Nanobody design against archaeal ribosomal protein S8

The target is 30S ribosomal protein S8 from Archaea.

Target sequence: MTMNNPLASVLSKLQNAQRLGSSEITTKSNSKVIRAVLAIMQENGYIASFSETEDRKGNLLTLKLSGMLNKTGVVTPNFTVKAGNFEMFEKRYLPAKDFGVLIVTTSKGMMTHKQAKEQKLGGKIVAYAY

Starting nanobody, numbered sequentially along the chain: QVQLQESGGGLVAAGGSLRLSCAASGNISIIKHTGWYRQAPGKERELVASILTAGGTDYADSVKGRFTISRDNAKNTVYLAMASLKPEDTAVYYCAAALGYLVYGGRPDESAWDYWGQGTQVTVSS

All structures and binding effects described here are computed predictions, not experimental results.

1. The first candidate changes the binder's leucine 52 to lysine, in CDR2, where the leucine rests against target Arg35. The mutation is predicted to diminish binding sharply relative to the starting design, which remains the incumbent. No reliable complex emerges, plausibly because a positive charge now sits beside the arginine.

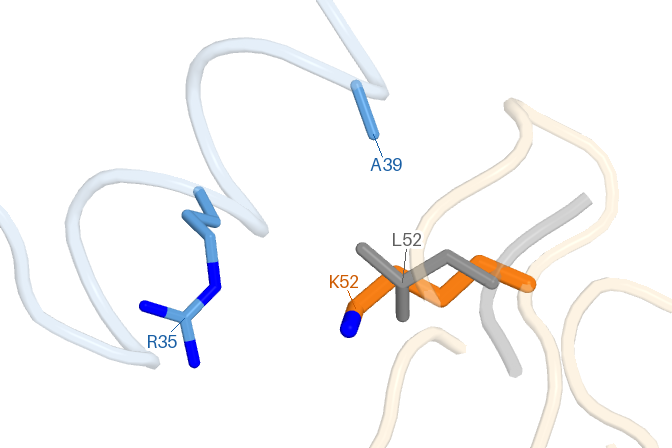
Leucine 52 to lysine, with the old side chain in gray, the new one in orange, and target Arg35 and Ala39 in blue. Dashes in these pictures mark polar contacts in a single prediction; a bond that most other predictions lack is treated as absent in the text.

2. This candidate combines aspartate 58 to threonine in CDR2 with serine 111 to glycine in CDR3. The aspartate forms a salt bridge with target Arg35, and the serine has a backbone hydrogen bond to target Lys108. The pair is predicted to diminish binding greatly, and the binder cannot be placed with confidence. Losing the salt bridge is a possible cause, but the mutations' effects cannot be separated.

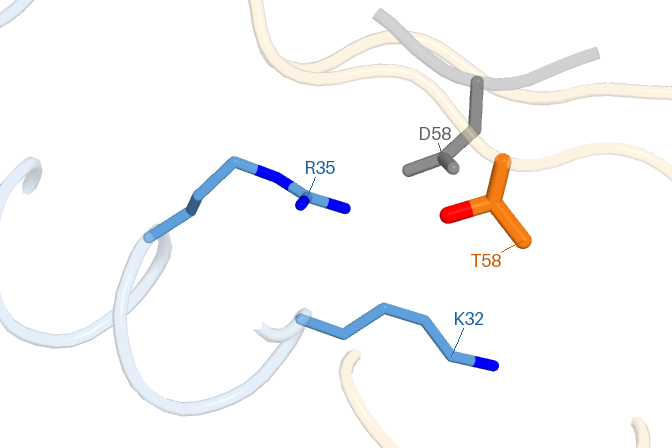
Aspartate 58 to threonine, near target Lys32 and Arg35.

3. In CDR3, tyrosine 104 to serine accompanies alanine 112 to valine. The tyrosine lies against target Thr105, while the alanine only grazes target Ser107 and Lys108. Binding is predicted to stay about the same, so the incumbent stands. Ser104 makes a backbone hydrogen bond to target Lys32, which may offset the lost ring, and Val112 remains peripheral.

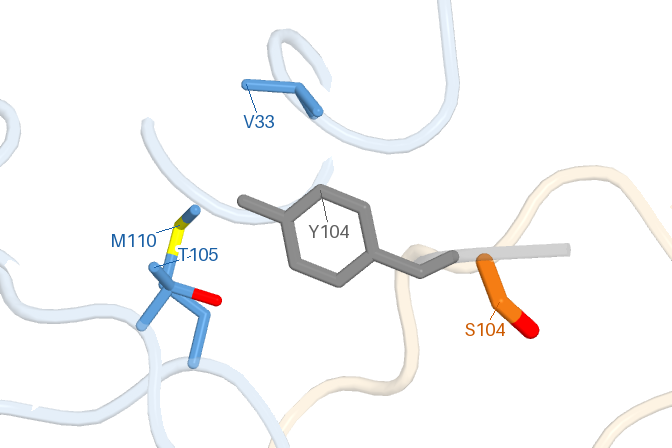
Tyrosine 104 to serine, with target Val33, Thr105 and Met110.

4. Valine 103 to methionine alters a CDR3 residue nestled against Lys32 and Val33 of a target helix. It is predicted to diminish binding severely. No dependable pose results, suggesting that this site suits a short, branched side chain better than a longer hydrophobic one.

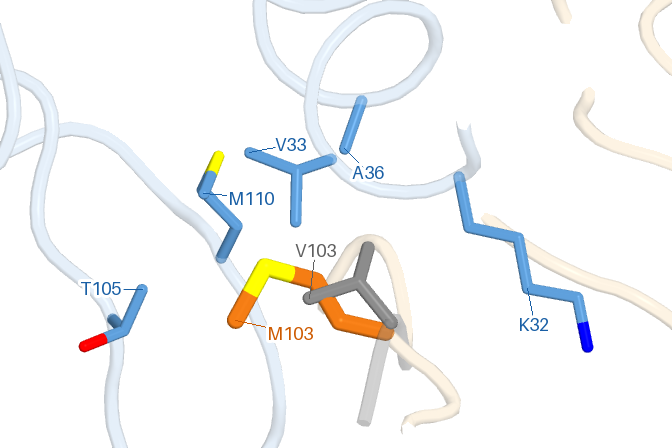
Valine 103 to methionine, among target Lys32, Val33, Ala36, Thr105 and Met110.

5. Glycine 106 to glutamine affects a CDR3 position with no stable target contact. This mutation is predicted to boost binding, and the candidate becomes the incumbent. Gln106 makes no lasting contact either, but binder Asp58 switches its salt bridge from target Arg35 to target Lys32, against which binder Tyr104 now packs. Replacing a flexible glycine may help indirectly by shaping the loop.

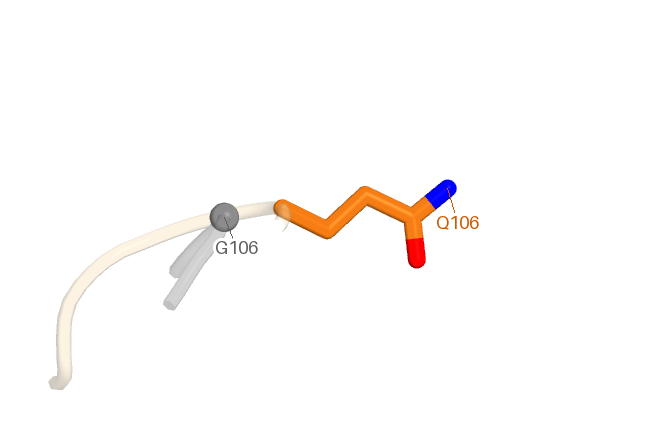
Glycine 106 to glutamine, with no target residue close enough to draw.

6. Threonine 57 to valine in CDR2 comes with tyrosine 101 to arginine in CDR3. The threonine brushes target Arg35 and Glu52. The tyrosine covers target Ala36, Ala39 and Ile40, hydrogen-bonds to target Glu43, and pairs backbone to backbone with target Met110. Together the mutations are predicted to diminish binding sharply, leaving no trustworthy pose. Arginine probably suits that nonpolar patch poorly, though the valine may also contribute.

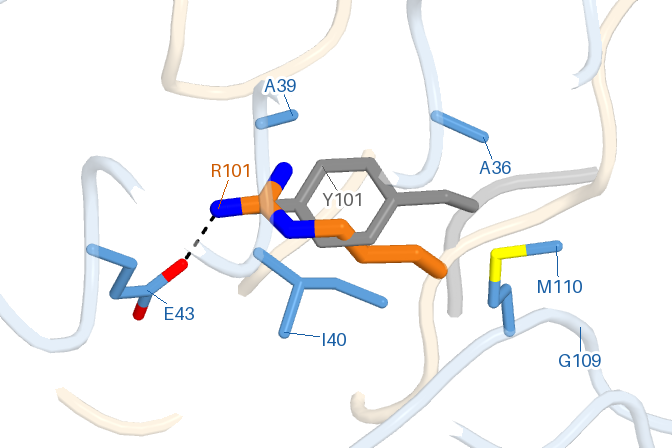
Tyrosine 101 to arginine, with target Ala36, Ala39, Ile40, Glu43 and Met110.

7. Leucine 99 to arginine changes a CDR3 residue that has no persistent target contact in the incumbent. The substitution is predicted to boost binding and is carried forward. Arg99 packs against target Gln119 and hydrogen-bonds to it. These gains apparently outweigh the cost of approaching the positive charge of target Lys108.

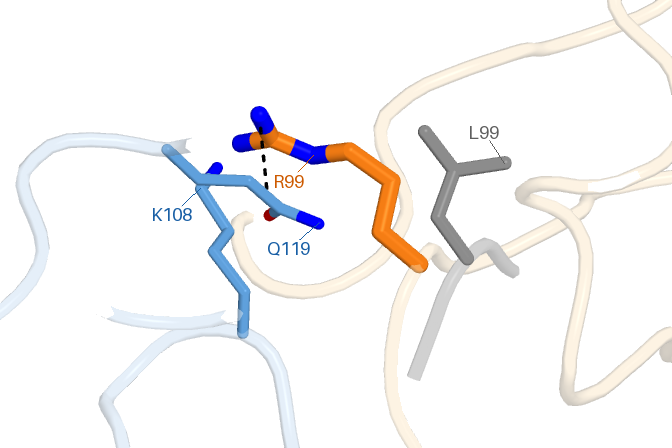
Leucine 99 to arginine, beside target Lys108 and Gln119.

8. Serine 111 to asparagine and aspartate 114 to serine both alter CDR3 near target Lys108. Ser111 has a backbone hydrogen bond to that lysine, while Asp114 packs against it and forms a salt bridge. The combination is predicted to boost binding and becomes the incumbent. Asn111 keeps the backbone bond, but Ser114 hardly reaches the lysine. Binder Val103 also loses contact with target Met110, and binder Tyr104 its backbone bond to target Lys32. The contacts do not explain the gain, and neither mutation can be credited alone.

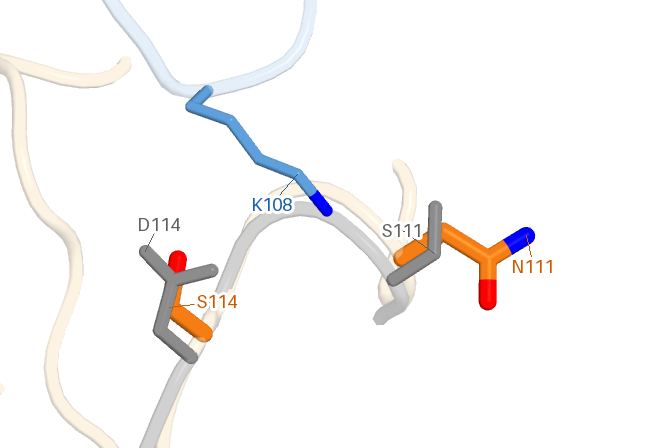
Serine 111 to asparagine and aspartate 114 to serine, around target Lys108.

9. Histidine 33 to glutamate, in CDR1, replaces a residue that does not consistently touch the target. Predicted binding is essentially unchanged, and the mutation is not kept. Glu33 forms a salt bridge with target Lys32, binder Asp58 gains one with target Arg35, and binder Val103 trades contact with target Lys32 for Met110. The rearrangements may cancel out.

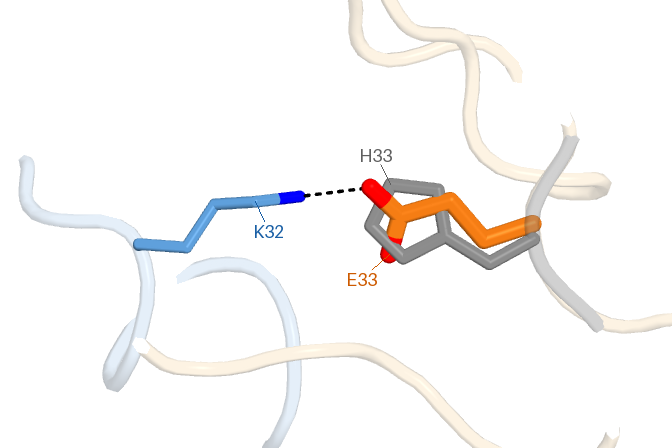
Histidine 33 to glutamate, next to target Lys32.

10. Tyrosine 101 to lysine replaces the CDR3 residue that lies across target Ala36, Ala39, Ile40 and Glu43 and hydrogen-bonds to Glu43 and the Met110 backbone. This is predicted to diminish binding greatly, and no convincing complex forms. As with arginine, a flexible, charged chain seems a poor substitute for a ring that covers nonpolar surface, even with a glutamate nearby.

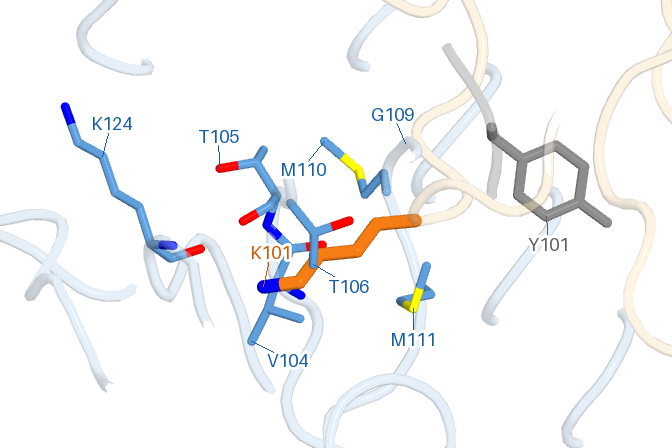
Tyrosine 101 to lysine, overlaid on the earlier design's pose, with target residues including Thr105, Gly109 and Met110.

11. Aspartate 58 to phenylalanine changes the CDR2 residue now salt-bridged to target Lys32. Compared with the incumbent, it is predicted to diminish binding steeply. Phe58 lies against the lysine but cannot pair with its charge, and binder Tyr104 loses its own contact there. Packing apparently cannot replace the carboxylate, a reading consistent with candidate 2.

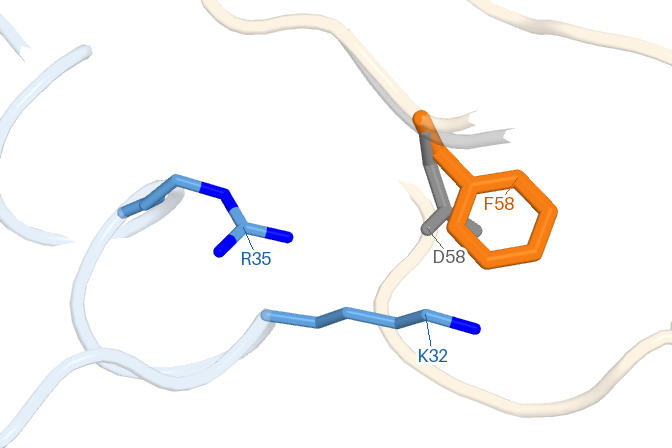
Aspartate 58 to phenylalanine, with target Lys32 and Arg35.

12. Alanine 54 to leucine, in CDR2, alters a side chain that meets target Ala39 and Phe50. The change is predicted to diminish binding severely. The binder finds no reliable placement, probably because a space that fits a methyl group cannot hold leucine.

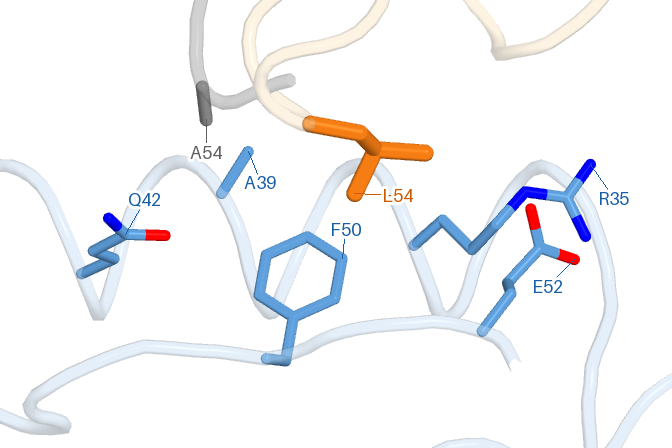
Alanine 54 to leucine, among target Arg35, Ala39, Gln42, Phe50 and Glu52.

13. In the binder's CDR1, lysine 32 to tyrosine replaces the salt-bridge partner of target Glu43. It is predicted to diminish binding by a wide margin. Tyr32 packs against target Glu43 and Gln115 and hydrogen-bonds to the latter. Meanwhile, binder Leu52 loses contact with target Arg35, and binder Tyr101 exchanges packing against target Glu43 for Met110. The new contacts seem insufficient to repay the lost charge pair.

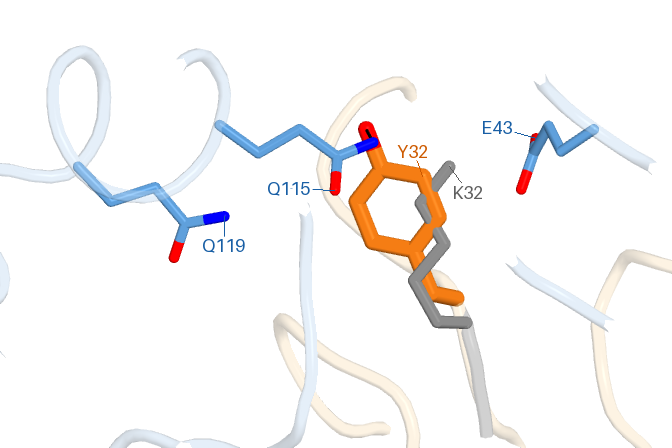
Binder lysine 32 to tyrosine, near target Glu43, Gln115 and Gln119.

14. Leucine 102 to phenylalanine is paired with glycine 105 to aspartate in CDR3. The leucine skims target Lys108 and Gly109, and the glycine lightly touches target Lys32. The pair is predicted to diminish binding greatly. Phe102 packs against Lys108 and Gly109, while Asp105 finds no stable partner. Binder Tyr101 gains packing with target Met110, and binder Tyr104 leaves target Lys32 and hydrogen-bonds to target Thr105. Binder Arg99's charge is no longer close to target Lys108, but binder Gly100 loses its backbone bond to that lysine. Either mutation could be distorting the loop.

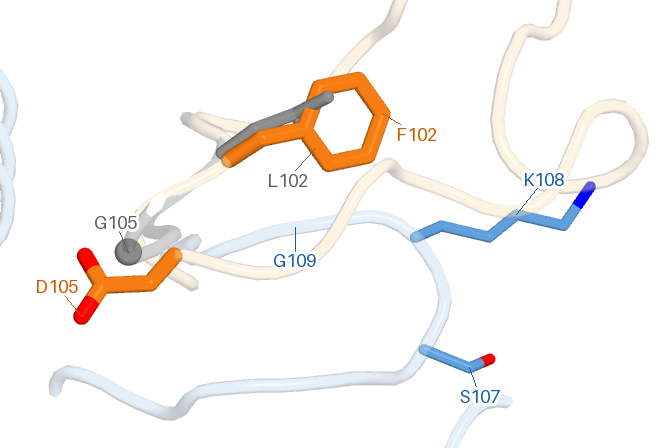
Leucine 102 to phenylalanine and glycine 105 to aspartate, with target Ser107, Lys108 and Gly109.

15. Alanine 112 to aspartate revisits the CDR3 position that grazes target Ser107 and Lys108. The mutation is predicted to diminish binding sharply. Asp112 remains just as marginal, binder Asp58 switches from target Lys32 back to Arg35, and binder Tyr101 gains packing with target Met110. Since valine appears tolerated in candidate 3, the charge may unsettle the loop, although local contacts offer no explanation.

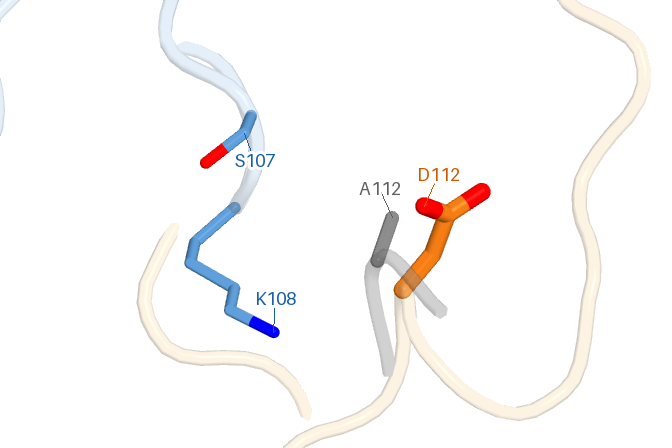
Alanine 112 to aspartate, beside target Ser107 and Lys108.

16. Leucine 52 to valine joins aspartate 58 to glycine in CDR2. The leucine leans on target Arg35, and the aspartate forms a salt bridge with target Lys32. These mutations are predicted to diminish binding greatly. Neither new residue holds a target contact, and binder Ala54 loses its packing with target Ala39. Shortening both residues probably loosens CDR2, though their shares are unknown.

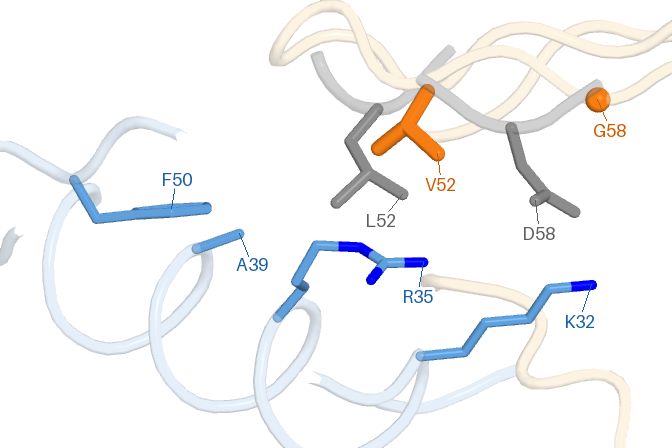
Leucine 52 to valine and aspartate 58 to glycine, with target Lys32, Arg35, Ala39 and Phe50.

The best design overall is candidate 8, which is predicted to bind far better than the start. It carries glycine 106 to glutamine, leucine 99 to arginine, serine 111 to asparagine and aspartate 114 to serine.

Final sequence: QVQLQESGGGLVAAGGSLRLSCAASGNISIIKHTGWYRQAPGKERELVASILTAGGTDYADSVKGRFTISRDNAKNTVYLAMASLKPEDTAVYYCAAARGYLVYGQRPDENAWSYWGQGTQVTVSS

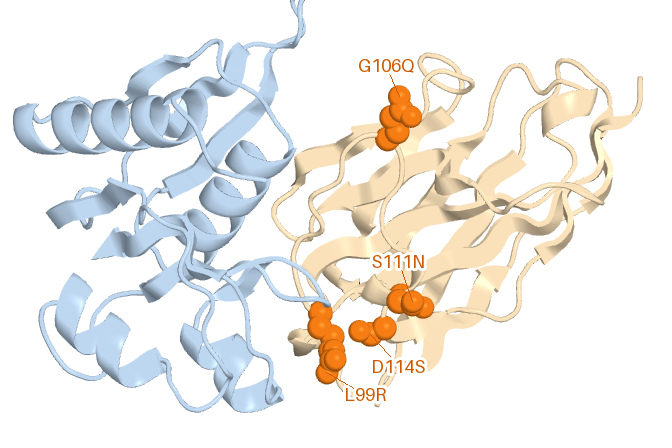
The final complex, with the target in pale blue, the binder in pale orange, and side chains that differ from the start as orange spheres.

Against this target, the predictions favor a tyrosine at binder position 101, covering target Ala36, Ala39 and Ile40 while hydrogen-bonding to Glu43 and the Met110 backbone. Around it they favor closely fitted nonpolar side chains: binder Ala54 against target Ala39 and Phe50, Val103 against target Lys32 and Val33, and Leu52 against target Arg35. Complementary charges flank this core, with binder Lys32 meeting target Glu43 and binder Asp58 meeting target Lys32.

Elsewhere in CDR3, the predictions favor Arg99 reaching target Gln119, Gln106 away from the contact surface, and Asn111 with Ser114 as a pair. Binder Gly100 and Asn111 hold target Lys108 through backbone hydrogen bonds, while a salt bridge from position 114 appears dispensable.

They disfavor positive charge at binder positions 52 and 101, longer side chains at 54 and 103, aspartate at 112, and loss of the charges at 32 and 58. An added contact alone does not ensure better predicted binding, so each mutation must be weighed against what shifts elsewhere in the interface.